# Nanobody variants against a Corynebacterium ABC transporter domain-containing protein

Target, an ABC transporter domain-containing protein from Corynebacterium: MLTIDADYGHSAALGHLNRSFDVGRVYGLKGPNGAGKSTLLQTLSGEIAPLNGTVFIDGAAPGSAAAAGSVISVGDPVFLPDLTVGEHFSVLSRRTGVDFTEIHELWALDQAILNSAVSDLSSGQRQRVYLAAQLYQPAKALLIDEPERHLDHTWIDFLAEELRHLAADGRCVVLASHSPAIFDACDEVVEIS

Starting nanobody, numbered sequentially along the chain: QVQLQESGGGLVQAGGSLRLSCTTSGFKRLINLASWFRQAPGEEREFVGAINWKDDSTDYADSVEGRFTISRDNAKNTFYLQMNSLKTEDTAVYYCARSFLKLEAARRVDKYFVWGQGTQVTVSS

Computed backbone of the complex, before any changes:
Amino acid sequence: MLTIDADYGHSAALGHLNRSFDVGRVYGLKGPNGAGKSTLLQTLSGEIAPLNGTVFIDGAAPGSAAAAGSVISVGDPVFLPDLTVGEHFSVLSRRTGVDFTEIHELWALDQAILNSAVSDLSSGQRQRVYLAAQLYQPAKALLIDEPERHLDHTWIDFLAEELRHLAADGRCVVLASHSPAIFDACDEVVEIS
Amino acid sequence: QVQLQESGGGLVQAGGSLRLSCTTSGFKRLINLASWFRQAPGEEREFVGAINWKDDSTDYADSVEGRFTISRDNAKNTFYLQMNSLKTEDTAVYYCARSFLKLEAARRVDKYFVWGQGTQVTVSS
């Protein structure tokens, strides 16, 4: 269980949140750009400290040694340079223990894509590769910032259903989005003003 | 929601045998690894063994190898732990778990998020 009772911001508080985020559920953060959604996600992940108060994942502070591997942030795509897509997945599989075989099929990552350098992919293909790589990391919490970028409506609909499946597999999912289809997949929507 | 239910626990004398079952219900996409763990009072949850549902490859903890066997029945969505030559040290709550991990990662207890409720096994001397 991921819990927060804290002010979030970089120097001045953008907001305060006091709530829990439960395993098995999808939570959507809704609000205008600049309201602090990305800052809140970074605070929940432990990338930045709360200004006042606390964040816990199963009783440990995110970013602490006790919480190592409990949280995965999914934001802008990041890839190792000079690897093919398949090589990137091989490195990740060795590090995390994840079997990506069926995940490749699920995200339509055919052999041509797997043999490609990441730099040769379209932005939509790159987004699909990144989501396939990150969403299945063995972490208790997935903290996801605008995963729909560069995806067409068909892939957005697929992603919306996949977020529910990821939660059903025993994870806590917290996301920021502007997509109505993705918010329709959320169990709860949290307003960020 | 994926749910796991263990059954078949109980009291058995040392040297005896017991077979545990774990039935999977609900949504179960991508969860090809099936594993058994156990926890004695005051101890951490420890790996017992695992089977890969796709190819039937297995891995066992050293303490149980040669005595315990994992098998599966795909038609029933059930996998089993056959425990032979039981010792008093095998007394624990036994948990089943499923995941999308590779077999070589099966021992990483902190990477499992789908667990059964547990079934008690007590081995008397």

All structures and effects on binding described here came from computational prediction, not laboratory measurement.

## Step 1: F113E

Binder F113, in CDR3, lay against target P138, A139 and K140. For F113E, the predicted binding verdict was strongly unfavorable. The complex could no longer be modelled reliably, possibly because a carboxylate is costly to bury where a nonpolar ring had been. The starting design remained the parent, the best design so far.

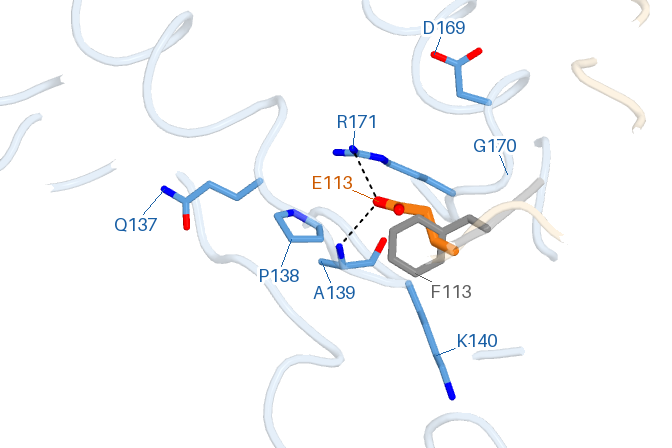
F113E near target P138, A139 and K140, with the old side chain gray, the new one orange and target residues blue. The close-ups each come from a single predicted structure, whose polar contacts are dashed; some don't hold up in repeat predictions, and the text doesn't count them.

## Step 2: F113L

The same ring on target P138, A139 and K140 was exchanged for leucine. When F113L was introduced into the parent, predicted binding improved greatly. L113 kept all three contacts and added target R171, suggesting that a smaller, flexible hydrophobe fitted better. Elsewhere, binder V2 reached target D169, binder K28 replaced F27 against target H165, and binder N32 lost its hydrogen bond to target E102. The mutation was carried forward.

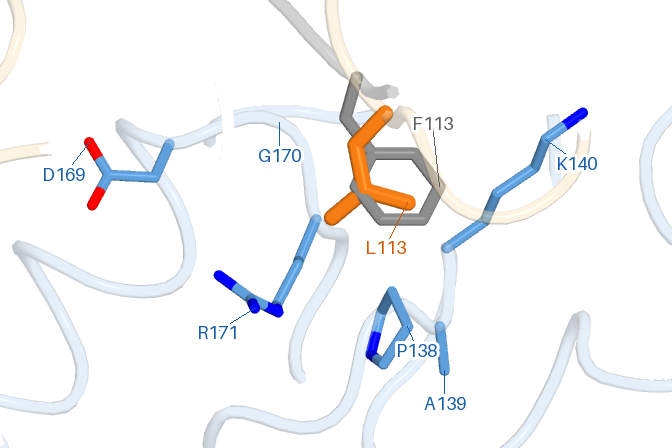
F113L beside target P138, A139, K140 and R171.

## Step 3: L101N

Binder L101, in CDR3, rested on target G97. Introducing L101N gave a steep decline in predicted binding. No dependable binding arrangement emerged, and the mutation was dropped. Glycine leaves the loop backbone exposed, and leucine may have covered it better than a polar amide could.

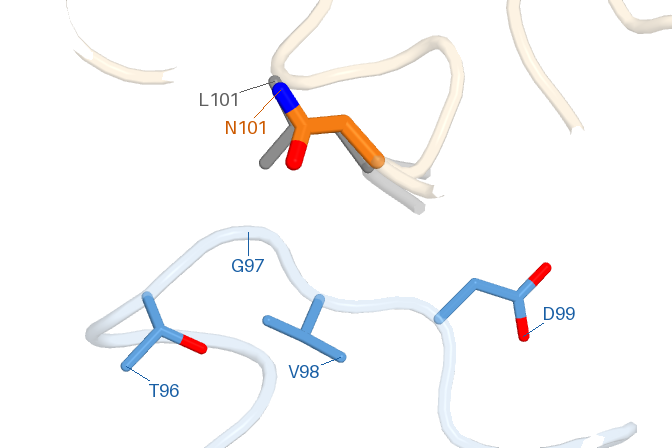
L101N beside target residues T96 to D99.

## Step 4: K54N

Binder K54, in CDR2, formed a salt bridge with target E102. The consequence of K54N was that predicted binding held. N54 only grazed E102, and binder V2 lost its contacts with target A168 and D169. The salt bridge apparently contributed little, as is common when water competes for both charges. The parent was kept.

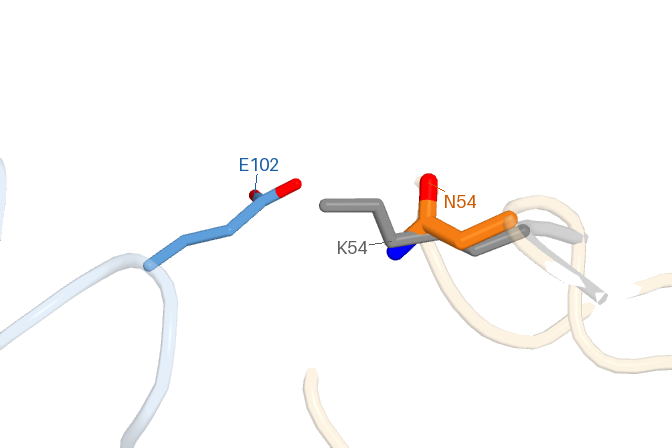
K54N beside target E102.

## Step 5: L113D

Binder L113 contacted target P138, A139, K140 and R171. With L113D introduced, the computed affinity fell sharply. The binder could not be placed with confidence. Aspartate resembles leucine in shape, so its charge was the likely problem, despite the basic target residues nearby.

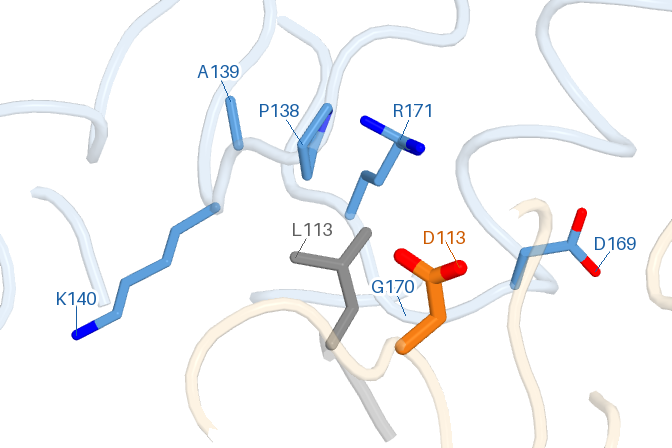
L113D among target P138, K140, D169 and R171.

## Step 6: I31L

Binder I31, in CDR1, made only marginal contact with target D169. The predicted verdict on I31L was favorable. L31 settled against D169, perhaps because moving the branch outward along the side chain improved its reach. Binder L30 gained contact with target Y136, binder V114 met D169, and binder N32 recovered its hydrogen bond to target E102. Binder V2 and K28 lost contact with target D169 and H165, respectively. This variant became the parent.

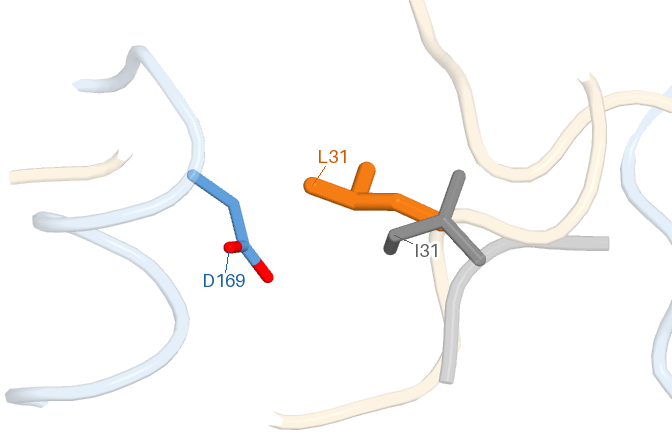
I31L beside target D169.

## Step 7: L113P

Binder L113 now touched target G170 as well as P138, A139, K140 and R171. When L113P was introduced, predicted binding was greatly weakened. No reliable complex was obtained. Proline probably lacked the reach to fill the site and may also have distorted the CDR3 backbone.

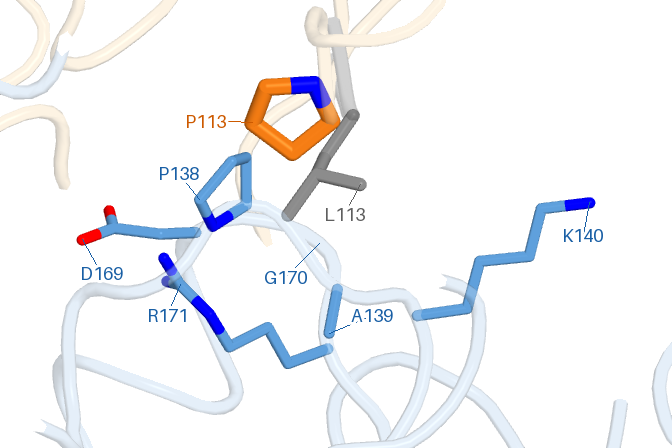
L113P near target P138 to K140 and D169 to R171.

## Step 8: L113V

Binder L113, bridging the target loops around A139 and G170, was next shortened to valine. Introducing L113V produced a large decline in predicted binding. V113 merely brushed target A139, K140, D169 and G170, and binder V114 lost contact with D169. Nonpolar character alone thus seemed insufficient without leucine's length.

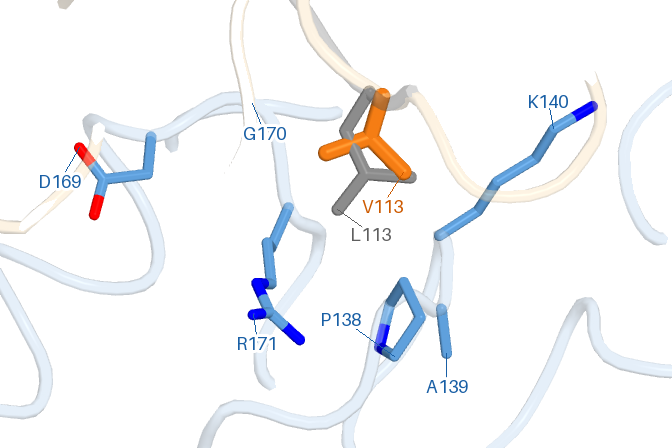
L113V near target A139, K140, D169 and G170.

## Step 9: F100N

Binder F100, in CDR3, lay against target Y136, D169 and R171 and shared a backbone hydrogen bond with target D99. As a consequence of F100N, predicted binding improved. N100 gave up the ring's packing but kept the D99 bond, touched target V98 and hydrogen-bonded to the backbone of Y136. A small amide able to satisfy a backbone group probably suited this spot better than aromatic bulk. The mutation was carried forward.

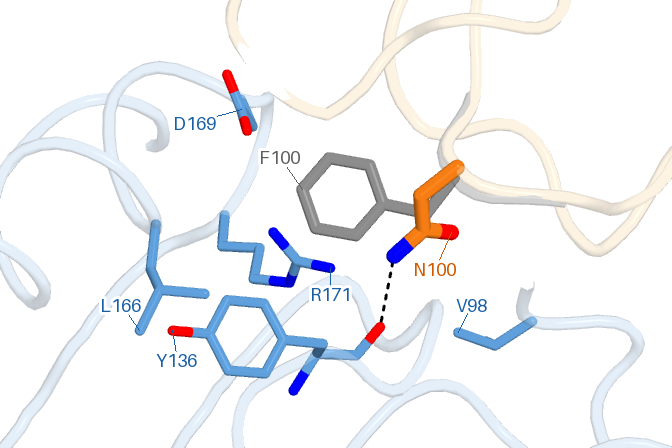
F100N among target V98, Y136, D169 and R171.

## Step 10: L113E

In the new parent, binder L113 still contacted target P138 to K140, G170 and R171. With L113E introduced, the modelled affinity fell steeply. E113 only skimmed P138, A139 and R171, and binder V114 lost contact with target D169. No salt bridge formed with K140 or R171, suggesting that they served here as packing surfaces more than as charge partners.

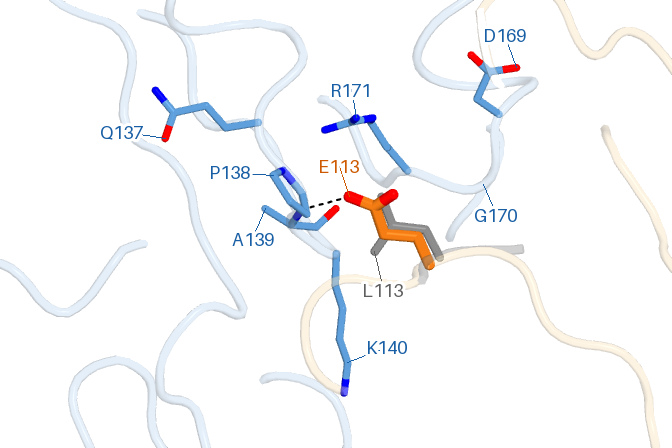
L113E near target P138, A139, K140 and R171.

## Step 11: L101N

Binder L101, still on target G97, was changed again, now in a parent that also carried L31 and N100. For L101N, the predicted verdict was unfavorable, though less severely than in step 3. N101 retained the G97 contact, while binder N100 lost its contact with target V98. Leucine may have helped seat this stretch of CDR3, but the contacts explained the loss only partly.

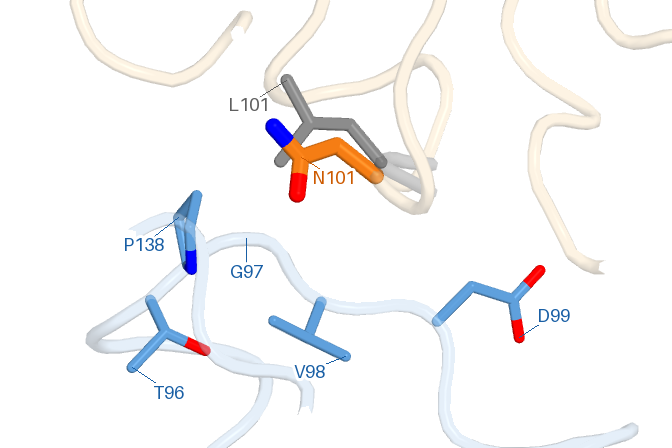
L101N near target G97, V98 and P138.

## Step 12: R108Q

Binder R108, in CDR3, hydrogen-bonded to the backbone of target R95. When R108Q was introduced, predicted binding was essentially unchanged. Q108 made no lasting contact, but binder K111 formed hydrogen bonds to the backbones of target R95 and T96, and binder K102 packed against target S93. These contacts may have compensated. The parent was retained.

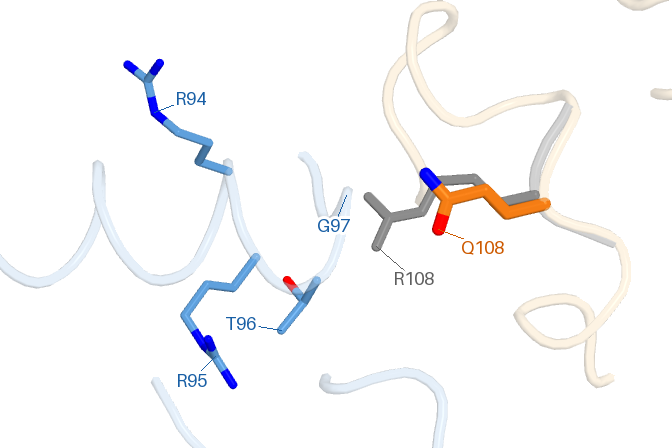
R108Q beside target residues R94 to G97.

## Step 13: R108S

Binder R108, with its bond to the target R95 backbone, was then replaced by serine. Introducing R108S gave no appreciable shift in predicted binding. S108 did not engage the target, while binder K111 touched target T96 and hydrogen-bonded to its backbone. The arginine again appeared dispensable, although it stayed in the parent.

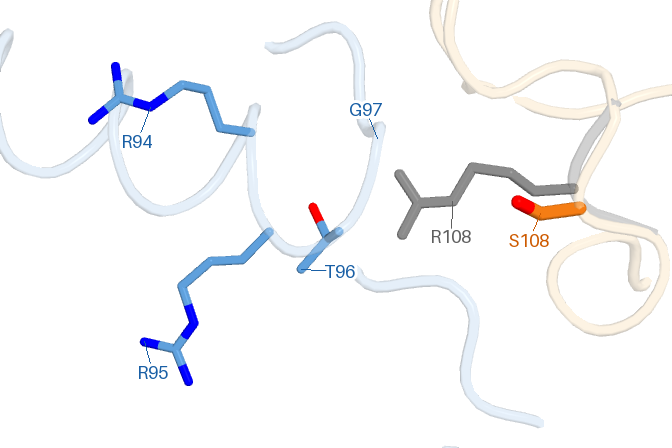
R108S beside target residues R94 to G97.

## Step 14: N100P

Binder N100 touched target V98 and hydrogen-bonded to the backbones of target D99 and Y136. The consequence of N100P was much worse predicted binding. P100 kept only the D99 bond. In CDR1, binder R29, L31 and N32 lost contacts with target L106, D169 and E102, respectively, although binder F27 reached target A168. Proline cannot replace the side-chain amide, and its rigidity may have shifted the neighboring loop.

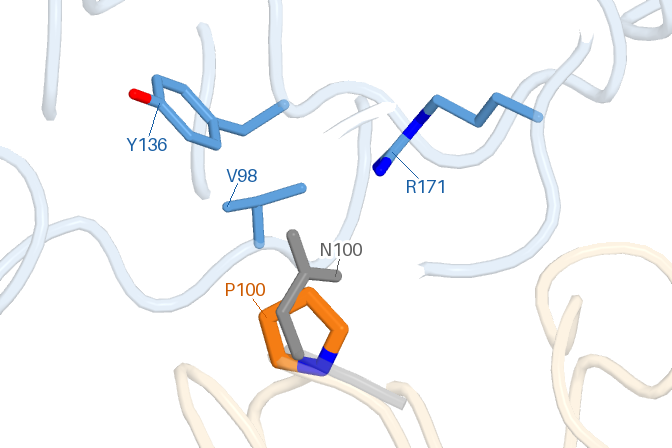
N100P among target V98, Y136 and R171.

## Step 15: L113N

Binder L113 sat against target P138 to K140, G170 and R171. With L113N introduced, the computed affinity fell. N113 traded that packing for a hydrogen bond to the A139 backbone, and binder N100 lost contact with target V98. A neutral, leucine-like shape and the new bond may explain why the penalty was milder than for the acidic residues.

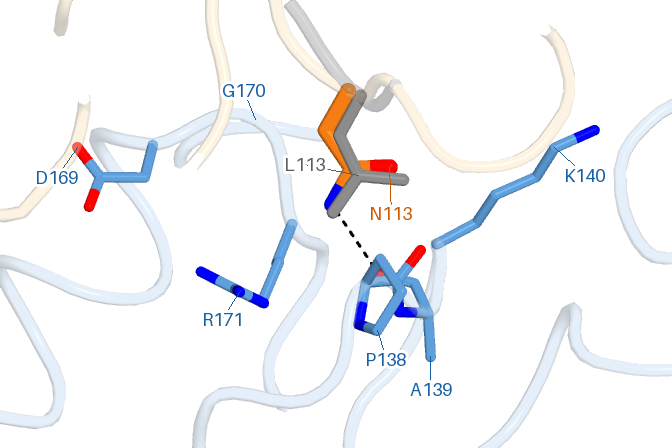
L113N near target P138, A139, K140 and R171.

## Step 16: N32Y

Binder N32, in CDR1, hydrogen-bonded to target E102. The predicted verdict on N32Y was neutral. Y32 made only glancing contact with E102, suggesting that the hydrogen bond was worth little. The parent was kept.

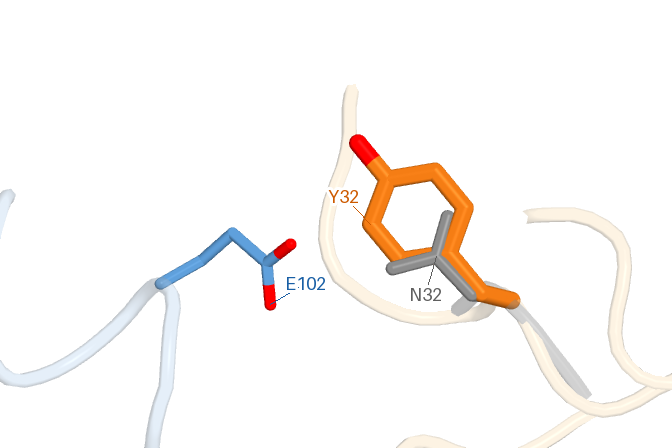
N32Y beside target E102.

## Step 17: N32R

Binder N32, bonded to target E102, was next given a positive charge. When N32R was introduced, predicted binding weakened. R32 nevertheless packed against target D99 and formed salt bridges with both D99 and E102, so the contacts did not explain the result. The cost of desolvating and immobilizing arginine may have outweighed them.

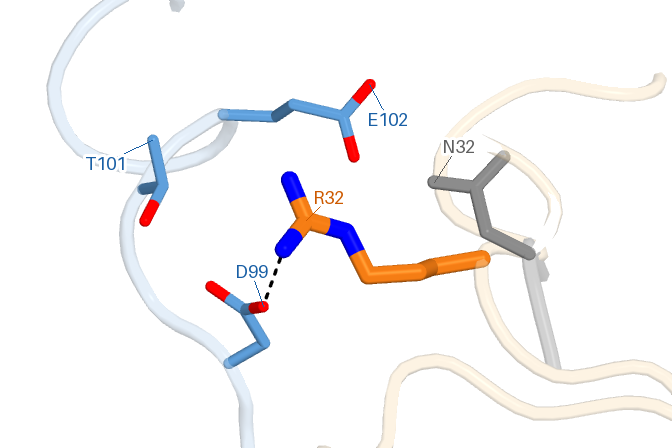
N32R near target D99, T101 and E102.

## Final design and target preferences

The best design combined I31L, F100N and F113L and was predicted to bind far better than the start, with a confidently modelled interface.

Final sequence: QVQLQESGGGLVQAGGSLRLSCTTSGFKRLLNLASWFRQAPGEEREFVGAINWKDDSTDYADSVEGRFTISRDNAKNTFYLQMNSLKTEDTAVYYCARSNLKLEAARRVDKYLVWGQGTQVTVSS

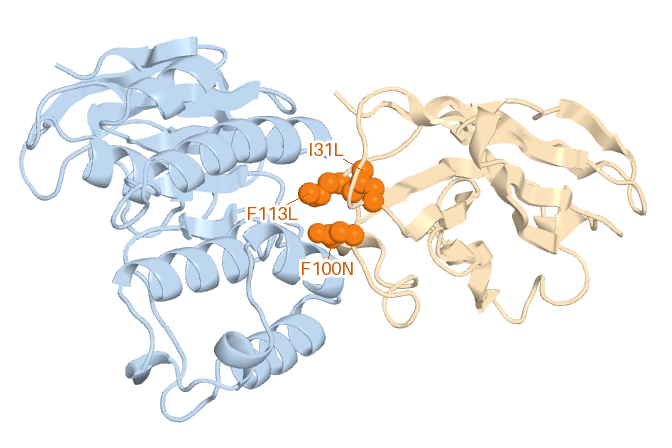
The final complex, with the target pale blue, the binder pale orange and the side chains that differ from the start as orange spheres.

The predictions favored an interface carried mainly by CDR3, with support from CDR1. Binder position 113 did best with leucine spanning target P138 to K140, G170 and R171. Position 100 preferred a small amide that bonded to the target Y136 backbone, and position 101 preferred leucine to asparagine over target G97. At position 31, leucine reached target D169 better than isoleucine.

Polar contacts from binder positions 32, 54 and 108 could be lost at little predicted cost, and extra salt bridges did not guarantee a gain. The predictions argued against acidic, polar, short or rigid residues at binder position 113, phenylalanine at 100 and 113, proline at 100 and arginine at 32.